The target is an antibiotic biosynthesis monooxygenase from Vibrio.

Target sequence: MIHLLACFKAKSGKETELQQMLSAMVEPTKAEPGCLRYELFEDNGEEGHFIFNECFVDQSAFEEHQATAHFAHLIENVNDLISEEIKIITLSPIAS

Starting minibinder sequence: SEEEIRDYERAARMYAQALIPVERVLERLRAAGDDPAHFEEVLAIYEELLRRYEETLARLRAAQ

A model of the two together, with the target as the first chain:
């Protein structure tokens, strides 16, 4: 399984627009056969800091996610809304 | 401006990185004999975005 956090930081004044664009990813991504978890959070300590908690069945499923039309639409439009590079934190489960 | 250049550099990196998984999916589809058309369209989008952003970067850097 592939576990990751994807972190987005909005440009000042773009927080709502970024939140709306990221929220639109949730239902299409959950419909992907290889998606096991796709949840969007806002960091309560930092306005406009959004975090996806993601899980895919394997590397191929994660690559297919990145090749979807909804992912392409996000990547095409998100740059004008973010203040820094999208941070990907890959995770290994230790305890649950 | 420097901010504008940094924005375009970030976008170009994102598009270049996005090509990698799409190409891997296409390789798998073609090897399996599956229809690649949808992912070829996605690849073409990323290639065009990358091309446009790199051209704009060249103009912005030349104007500095």
């Amino acid at each position: 399984m592939i576990h990751l956090l994807a972190c987005f930081k909005a440009k000042s004044g773009k927080e709502t627009e970024l939140q709306q664009m990221l929220s639109a990813m949730v239902e299409p991504t959950k419909a992907e056969p290889g998606c096991l978890r796709y949840e969007l959070f806002e960091d309560n300590g930092e306005e406009g800091h959004f975090i996806f908690n993601e899980c895919f069945v394997d590397q191929s499923a994660f690559e297919e996610h990145q090749a979807t039309a909804h992912f392409a639409h996000l990547i095409e439009n998100v740059n004008d809304l973010i203040s820094e590079e999208i941070k990907i934190i890959t995770l290994s489960p230790i305890a649950s | 401006s420097e901010e504008e250049i940094r924005d375009y550099e970030r976008a170009a990196r994102m598009y270049a990185q996005a090509l990698i998984p799409v190409e891997r999916v296409l390789e798998r589809l073609r090897a399996a004999g599956d229809d690649p058309a949808h992912f070829e369209e996605v690849l073409a989008i990323y290639e065009e975005l990358l091309r446009r952003y790199e051209e704009t970067l060249a103009r912005l850097r030349a104007a500095q």

All structures and outcomes here are computed predictions, and none comes from an experiment.

The first candidate changes the binder by R10D, and it is computed to be strongly unfavorable. R10, on binder helix 1, hydrogen-bonds to target N79 and to the backbone at N79 and I82, and it lies against target I82, E84 and E85. With aspartate, the binder has no reliable predicted placement. The shorter acid probably cannot reach those partners and may be repelled by the glutamates, outweighing any relief from moving a positive charge away from target K11. The starting design is kept.

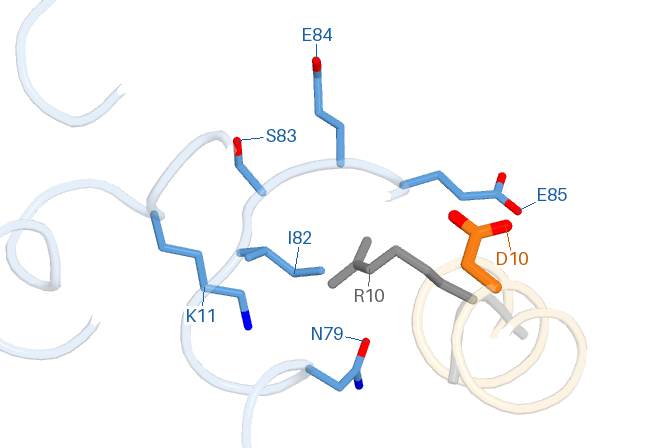
R10D overlaid on the earlier pose near target K11, N79, I82, E84 and E85, with the old side chain gray, the new one orange and target residues blue. Throughout, dashed lines are the polar contacts of just the one model drawn; some don't hold up in repeat predictions, and the text doesn't count them.

R10V+A11Q+R13N underperforms the starting design in silico by a wide margin. On helix 1, it removes R10's hydrogen-bonding group, enlarges the alanine resting on target N79, and takes away the charge R13 uses to pair with target E85. No dependable complex is predicted, and the cost cannot be divided among the changes.

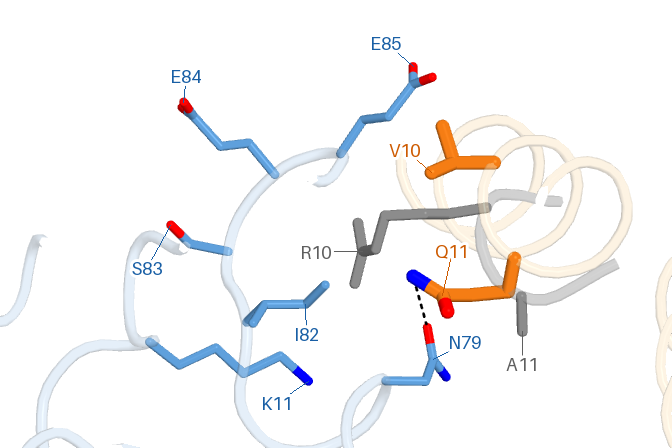
R10V and A11Q beside target K11, N79 and I82 through E85.

M14W+R28Q+L49G is computed to be highly unfavorable. In the starting binder, M14 nestles against target V78, N79 and I86, R28 forms a salt bridge with target E63, and L49 on helix 2 leans on target E76. The candidate's position is uncertain. Tryptophan may be too bulky, glutamine lacks the charge, and glycine offers no side chain for packing, so any of them could contribute.

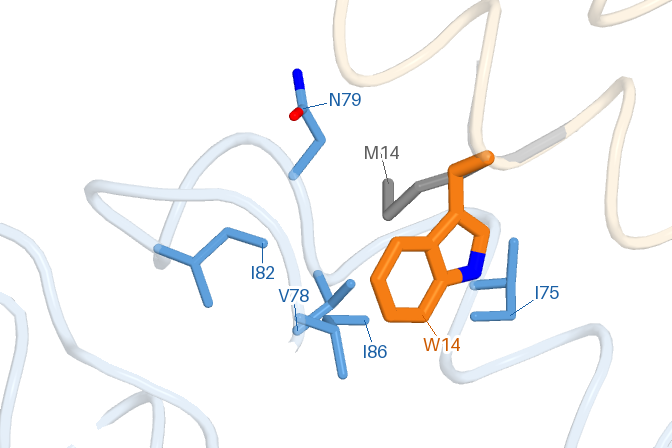
M14W overlaid on the earlier pose, among target I75, V78, N79, I82 and I86.

With Q17R+R28L+V42A, the design falls far behind in silico. Binder Q17 only grazes target E85, as binder V42 does target A67 and A72, while R28 sits against target S60 and pairs with E63. Leucine cannot keep that salt bridge, which is a plausible cause, though the changes come together and yield no trustworthy structure to inspect.

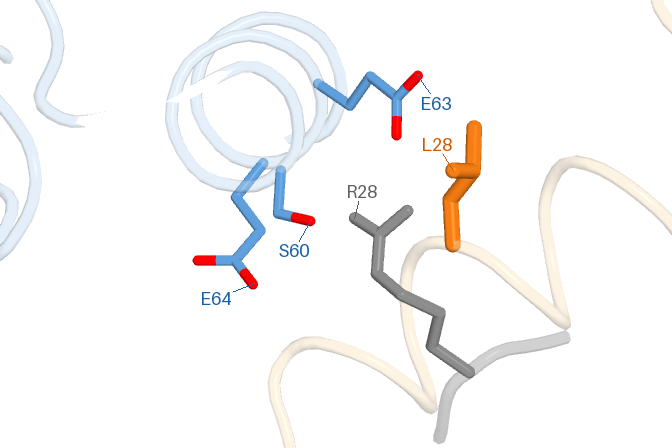
R28L superimposed on the earlier pose, with target S60, E63 and E64.

The computed effect of A11E+R28K+Y46A is very unfavorable. Y46, on binder helix 2, covers target A72 and I75 and hydrogen-bonds to the A72 backbone, and alanine removes its entire ring. Glutamate also puts bulk and charge where A11 meets target N79, while lysine keeps R28's charge with less reach. The new contacts are unresolved, so the lost ring is only one possible explanation.

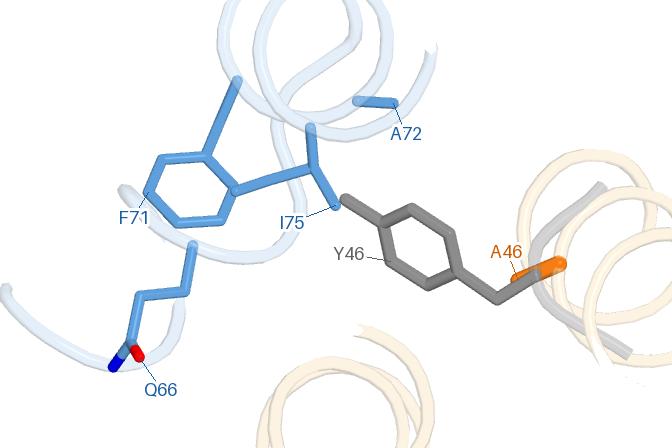
Y46A overlaid on the earlier pose, near target Q66, F71, A72 and I75.

R10F+Y46F greatly underperforms in silico. Phenylalanine retains the ring that Y46 sets against target A72 and I75, but at position 10 it cannot reproduce arginine's side-chain hydrogen bonds around target N79 and I82. The binder is not placed with any certainty. Given the result for R10D, loss of the arginine may be enough to account for this.

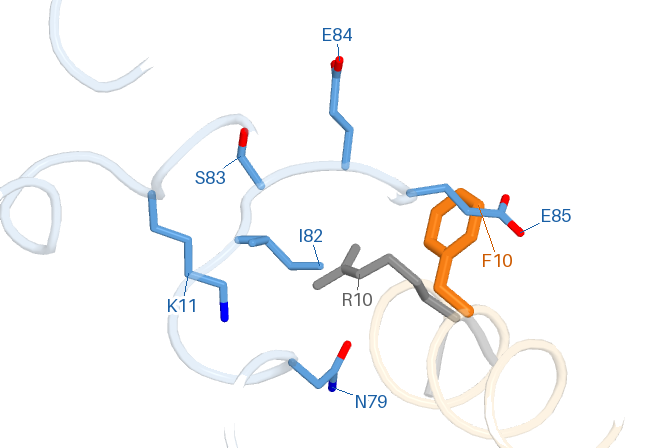
R10F superimposed on the earlier pose, facing target K11, N79 and I82 through E85.

A11Q+M14F comes out as strongly unfavorable in the computation. A11 and M14 lie about a turn apart on binder helix 1, and both touch target N79, with M14 also reaching V78 and I86. Enlarging both may crowd this patch, although the predicted complex is too uncertain to show a clash.

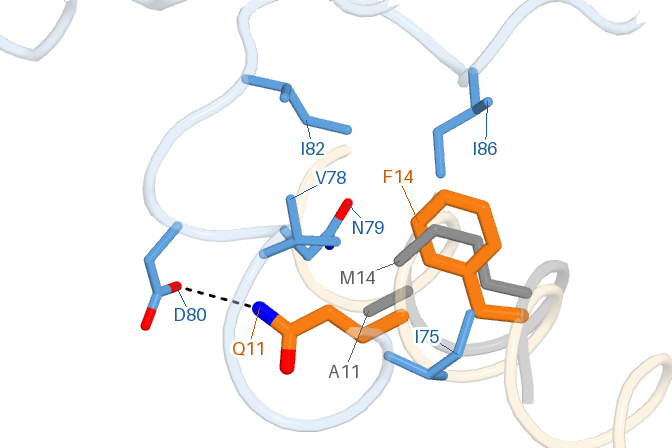
M14F and A11Q with target I75, V78, N79, D80, I82 and I86.

The candidate R13K+R28I underperforms heavily in silico. The original arginines form salt bridges at separate points along helix 1, R13 with target E85 and R28 with target E63. Lysine keeps the charge but not arginine's broad hydrogen-bonding tip, and isoleucine keeps neither. Poorer pairing with these acids could be why no clear binding arrangement emerges.

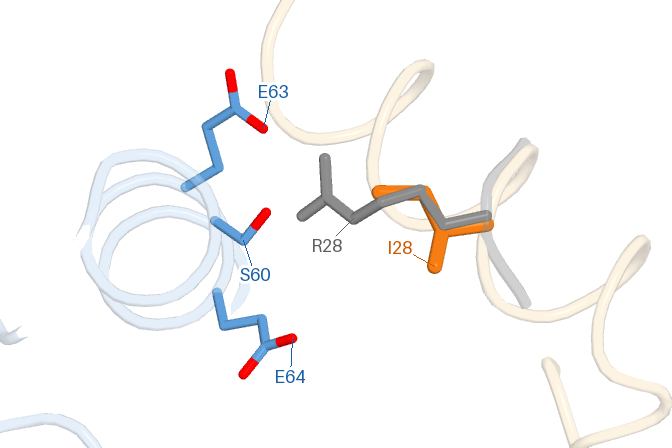
R28I overlaid on the earlier pose, next to target S60, E63 and E64.

P21I+L49M is computed to be unfavorable by a large margin. Binder P21 fits against target E63 and Q66, and L49 against target E76, while the replacements cannot be reliably located. Proline often bends a helix, so replacing it might alter how helix 1 follows the target surface, but its effect is not separated from that of L49M.

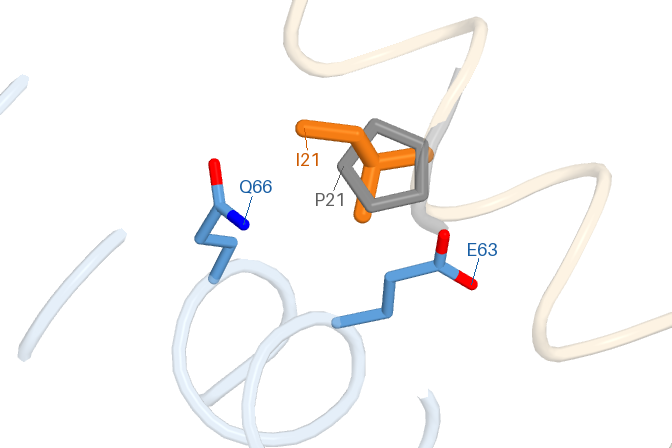
P21I beside target E63 and Q66.

R24K+L49P underperforms in silico, though less severely than the preceding candidates. Binder R24 lies along target E63 and forms a salt bridge with it, which lysine may reproduce imperfectly. Proline may also distort helix 2 where L49 meets target E76. No well-defined complex is available to check either idea.

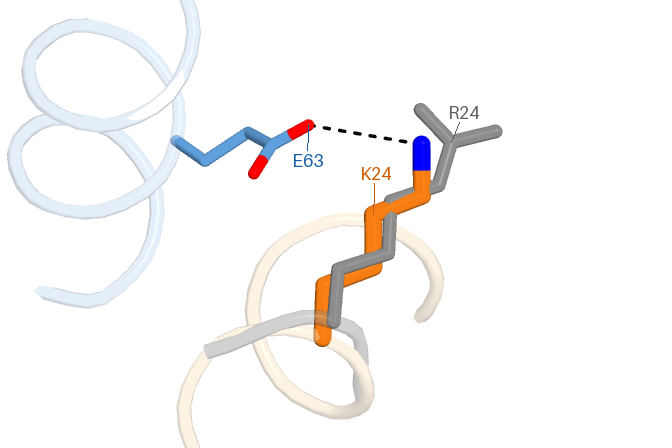
R24K with target E63.

For P21T+V25K, the computed outcome is sharply unfavorable. On helix 1, P21 contacts target E63 and Q66, and V25 contacts target E63 and E64. Lysine might seem suited to these acids, yet the binder's placement becomes unreliable. The close fit of the compact proline and valine may matter more here than an extra charge.

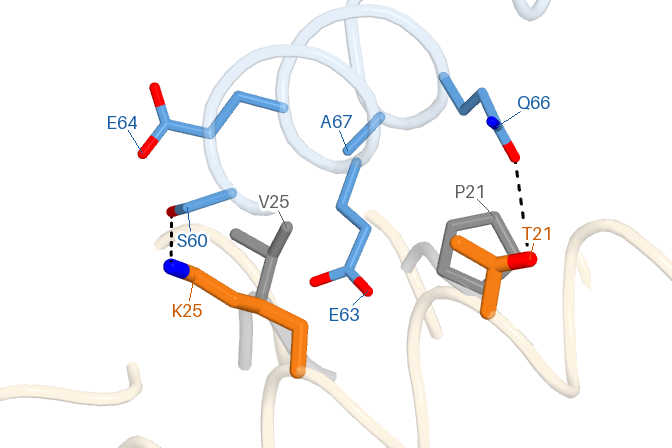
V25K and P21T near target S60, E63, E64, Q66 and A67.

F39I+Y46V substantially underperforms the starting design in silico. It exchanges two aromatic residues on helix 2, F39 against target A67 and Y46 against target A72 and I75, for smaller beta-branched ones. These cover less surface and are less suited to a helix, and either property could explain the lack of a settled position on the target.

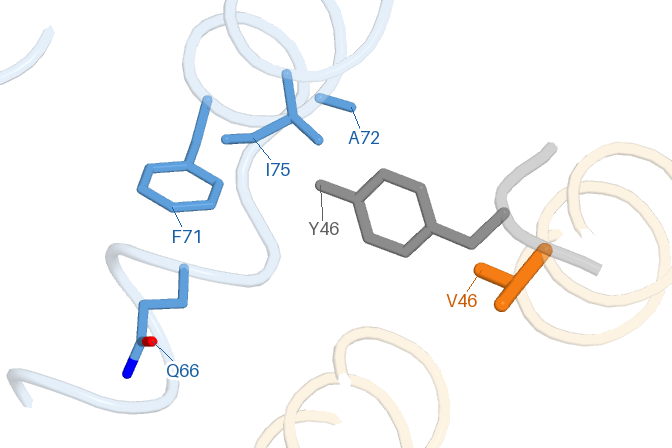
Y46V superimposed on the earlier pose, with target Q66, F71, A72 and I75.

R13D alone is computed to be strongly unfavorable. It replaces the binder's salt-bridge partner for target E85 with a short side chain of the same charge as the glutamate. The complex is no longer predicted reliably, probably because attraction turns into repulsion. The starting design remains the best design so far.

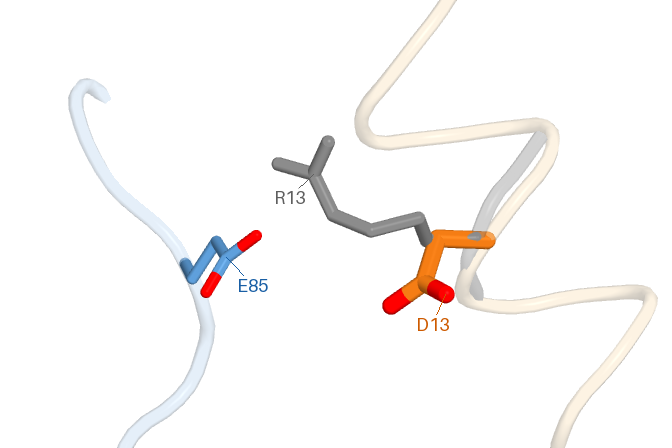
R13D opposite target E85.

A11G+Y46F outperforms the starting design in silico by a wide margin. Where A11 simply rests on target N79, G11 makes a backbone hydrogen bond to it. F46 gives up the hydrogen bond to the target A72 backbone but keeps the ring against A72 and I75, and binder M14 gains contact with target I75. Removing the alanine methyl may let helix 1 settle closer, and the tyrosine hydroxyl appears dispensable here. Neither change is tested alone, and both are carried forward in the new best design so far.

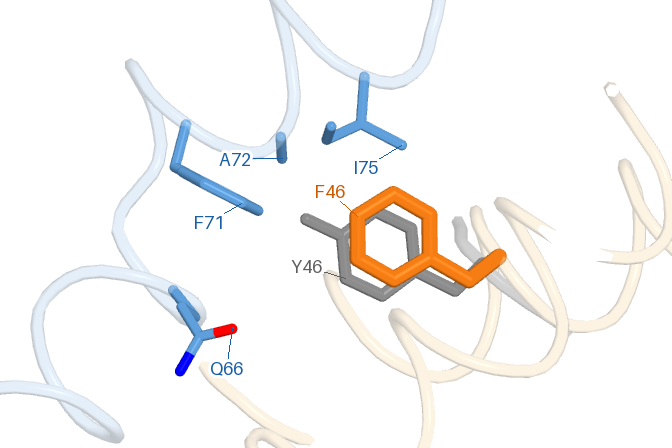
Y46F among target Q66, F71, A72 and I75.

Adding H38E is computed to be favorable. H38, on binder helix 2, only brushes target A67 and A69, and E38 has no persistent contact with the target. The backbone hydrogen bond from binder G11 to target N79 also drops out, so the contacts do not explain the gain. H38E joins A11G+Y46F in the best design so far.

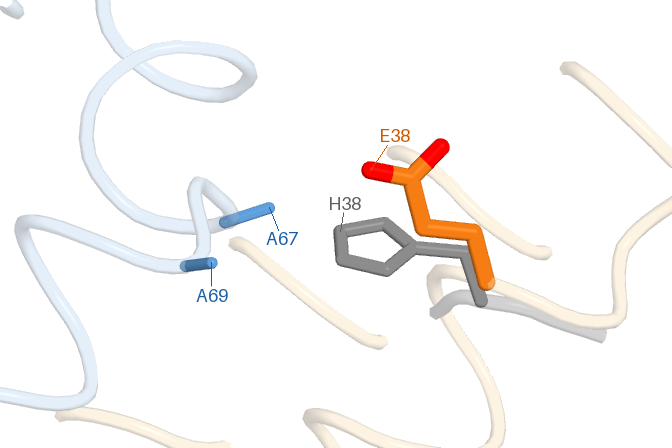
H38E near target A67 and A69.

M14L+F39A+I45R outperforms that design in silico. On helix 2, I45 hardly reaches target E76, whereas R45 lies against it and forms a salt bridge. L14 keeps methionine's contact with target I75 but not those with V78 and N79, and A39 loses the hold F39 has on target A67. Elsewhere, binder V42 settles onto target A72 and G11 regains its hydrogen bond to target N79. The new charge pair is an appealing explanation, but the trimmed side chains may also improve the fit. All three changes are kept.

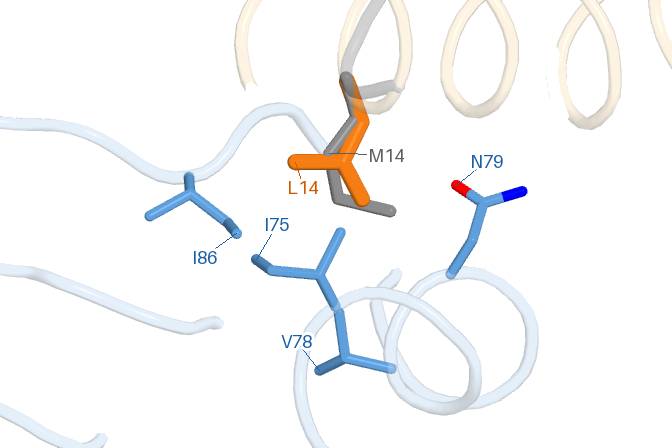
M14L with target I75, V78, N79 and I86.

Against the best design so far, D7W+P21Y is computed to be highly unfavorable. D7, early in helix 1, has a salt bridge with target K11 and a backbone hydrogen bond to N79. W7 trades these for packing against target K11, N79, I82 and S83, and neighboring binder R10 loses its hydrogen bonds to N79. Y21 touches target E63 and Q66, as proline does. Binder Y15 gains a hydrogen bond to the target I75 backbone, and V42 reaches target A67 and T68, but these apparently fail to offset the disrupted polar network. Loss of the proline may also contribute, and neither change is kept.

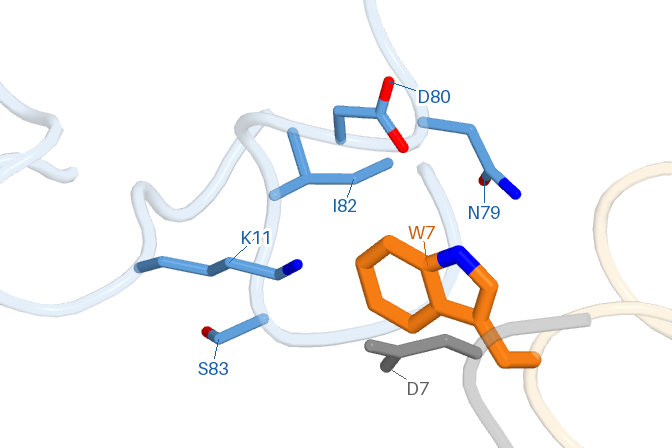
D7W beside target K11, N79, D80, I82 and S83.

L14F markedly underperforms the best design so far in silico. Leucine touches only target I75, while phenylalanine extends to V78 and I86 as well. Binder E38 gains a hydrogen bond to the target A69 backbone, and V42 meets target A67. However, R10 no longer lies against target I82, and G11 loses its hydrogen bond to target N79. The rigid ring probably shifts helix 1 away from these partners, since flexible methionine can occupy the same patch with both contacts intact. Leucine stays.

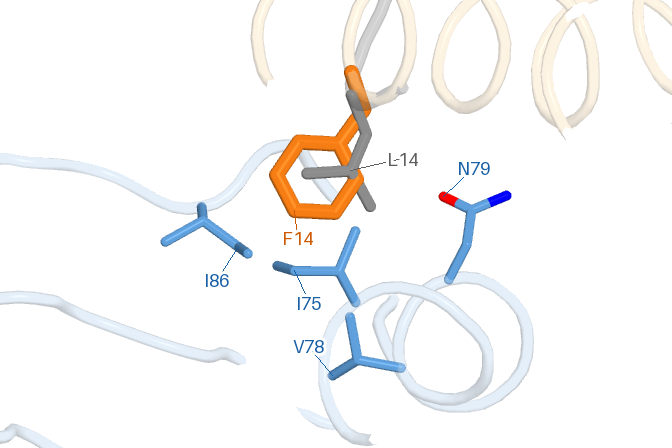
L14F among target I75, V78, N79 and I86.

The best design overall carries A11G+M14L+H38E+F39A+I45R+Y46F. It far outperforms the starting design in silico, and its interface is predicted with confidence.

Final sequence: SEEEIRDYERGARLYAQALIPVERVLERLRAAGDDPAEAEEVLARFEELLRRYEETLARLRAAQ

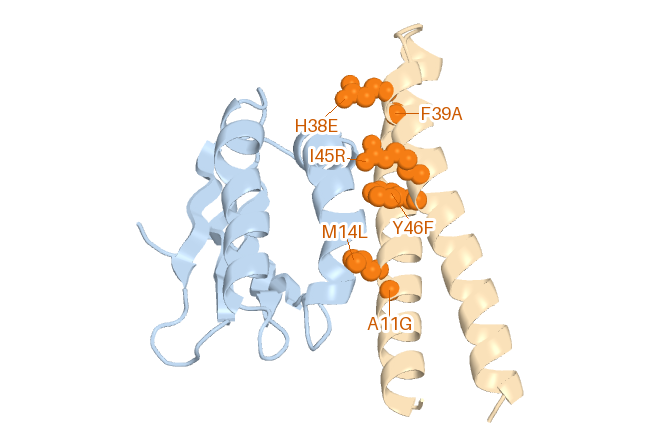
The whole final complex, with the target pale blue, the binder pale orange and the side chains that differ from the start as orange spheres.

The predictions favor a binder that meets the target's N79 and nearby loops with a polar network. D7 pairs with target K11, R10 hydrogen-bonds to target N79 and the I82 backbone, and R13 pairs with target E85. The two arginines have the most direct support, since reversing either charge alone is strongly unfavorable. Position 11 appears to need a very small residue, with glycine offering its backbone to target N79.

Along the target's helices, the favored design sets arginines against acids, with R24 and R28 at target E63 and R45 at target E76. Nonpolar packing fills the space between: binder L14, Y15, V42 and F46 cover target A72 and I75, the compact P21, V22 and V25 follow target E63 through A67, and L49 rests on target E76. Position 46 seems to suit an aromatic ring, with no need for a hydroxyl. These preferences are less certain because they rest on modelled contacts and combined changes. Glutamate at binder position 38 is favorable without an evident interface role.

The predictions argue against acids at binder positions 10 and 13 and a bulky aromatic at 14. More tentatively, they disfavor enlarging position 11, removing the ring at 46, or replacing D7, P21 or R28. Added contact is not expected to strengthen binding when it costs the hydrogen bonds around target N79.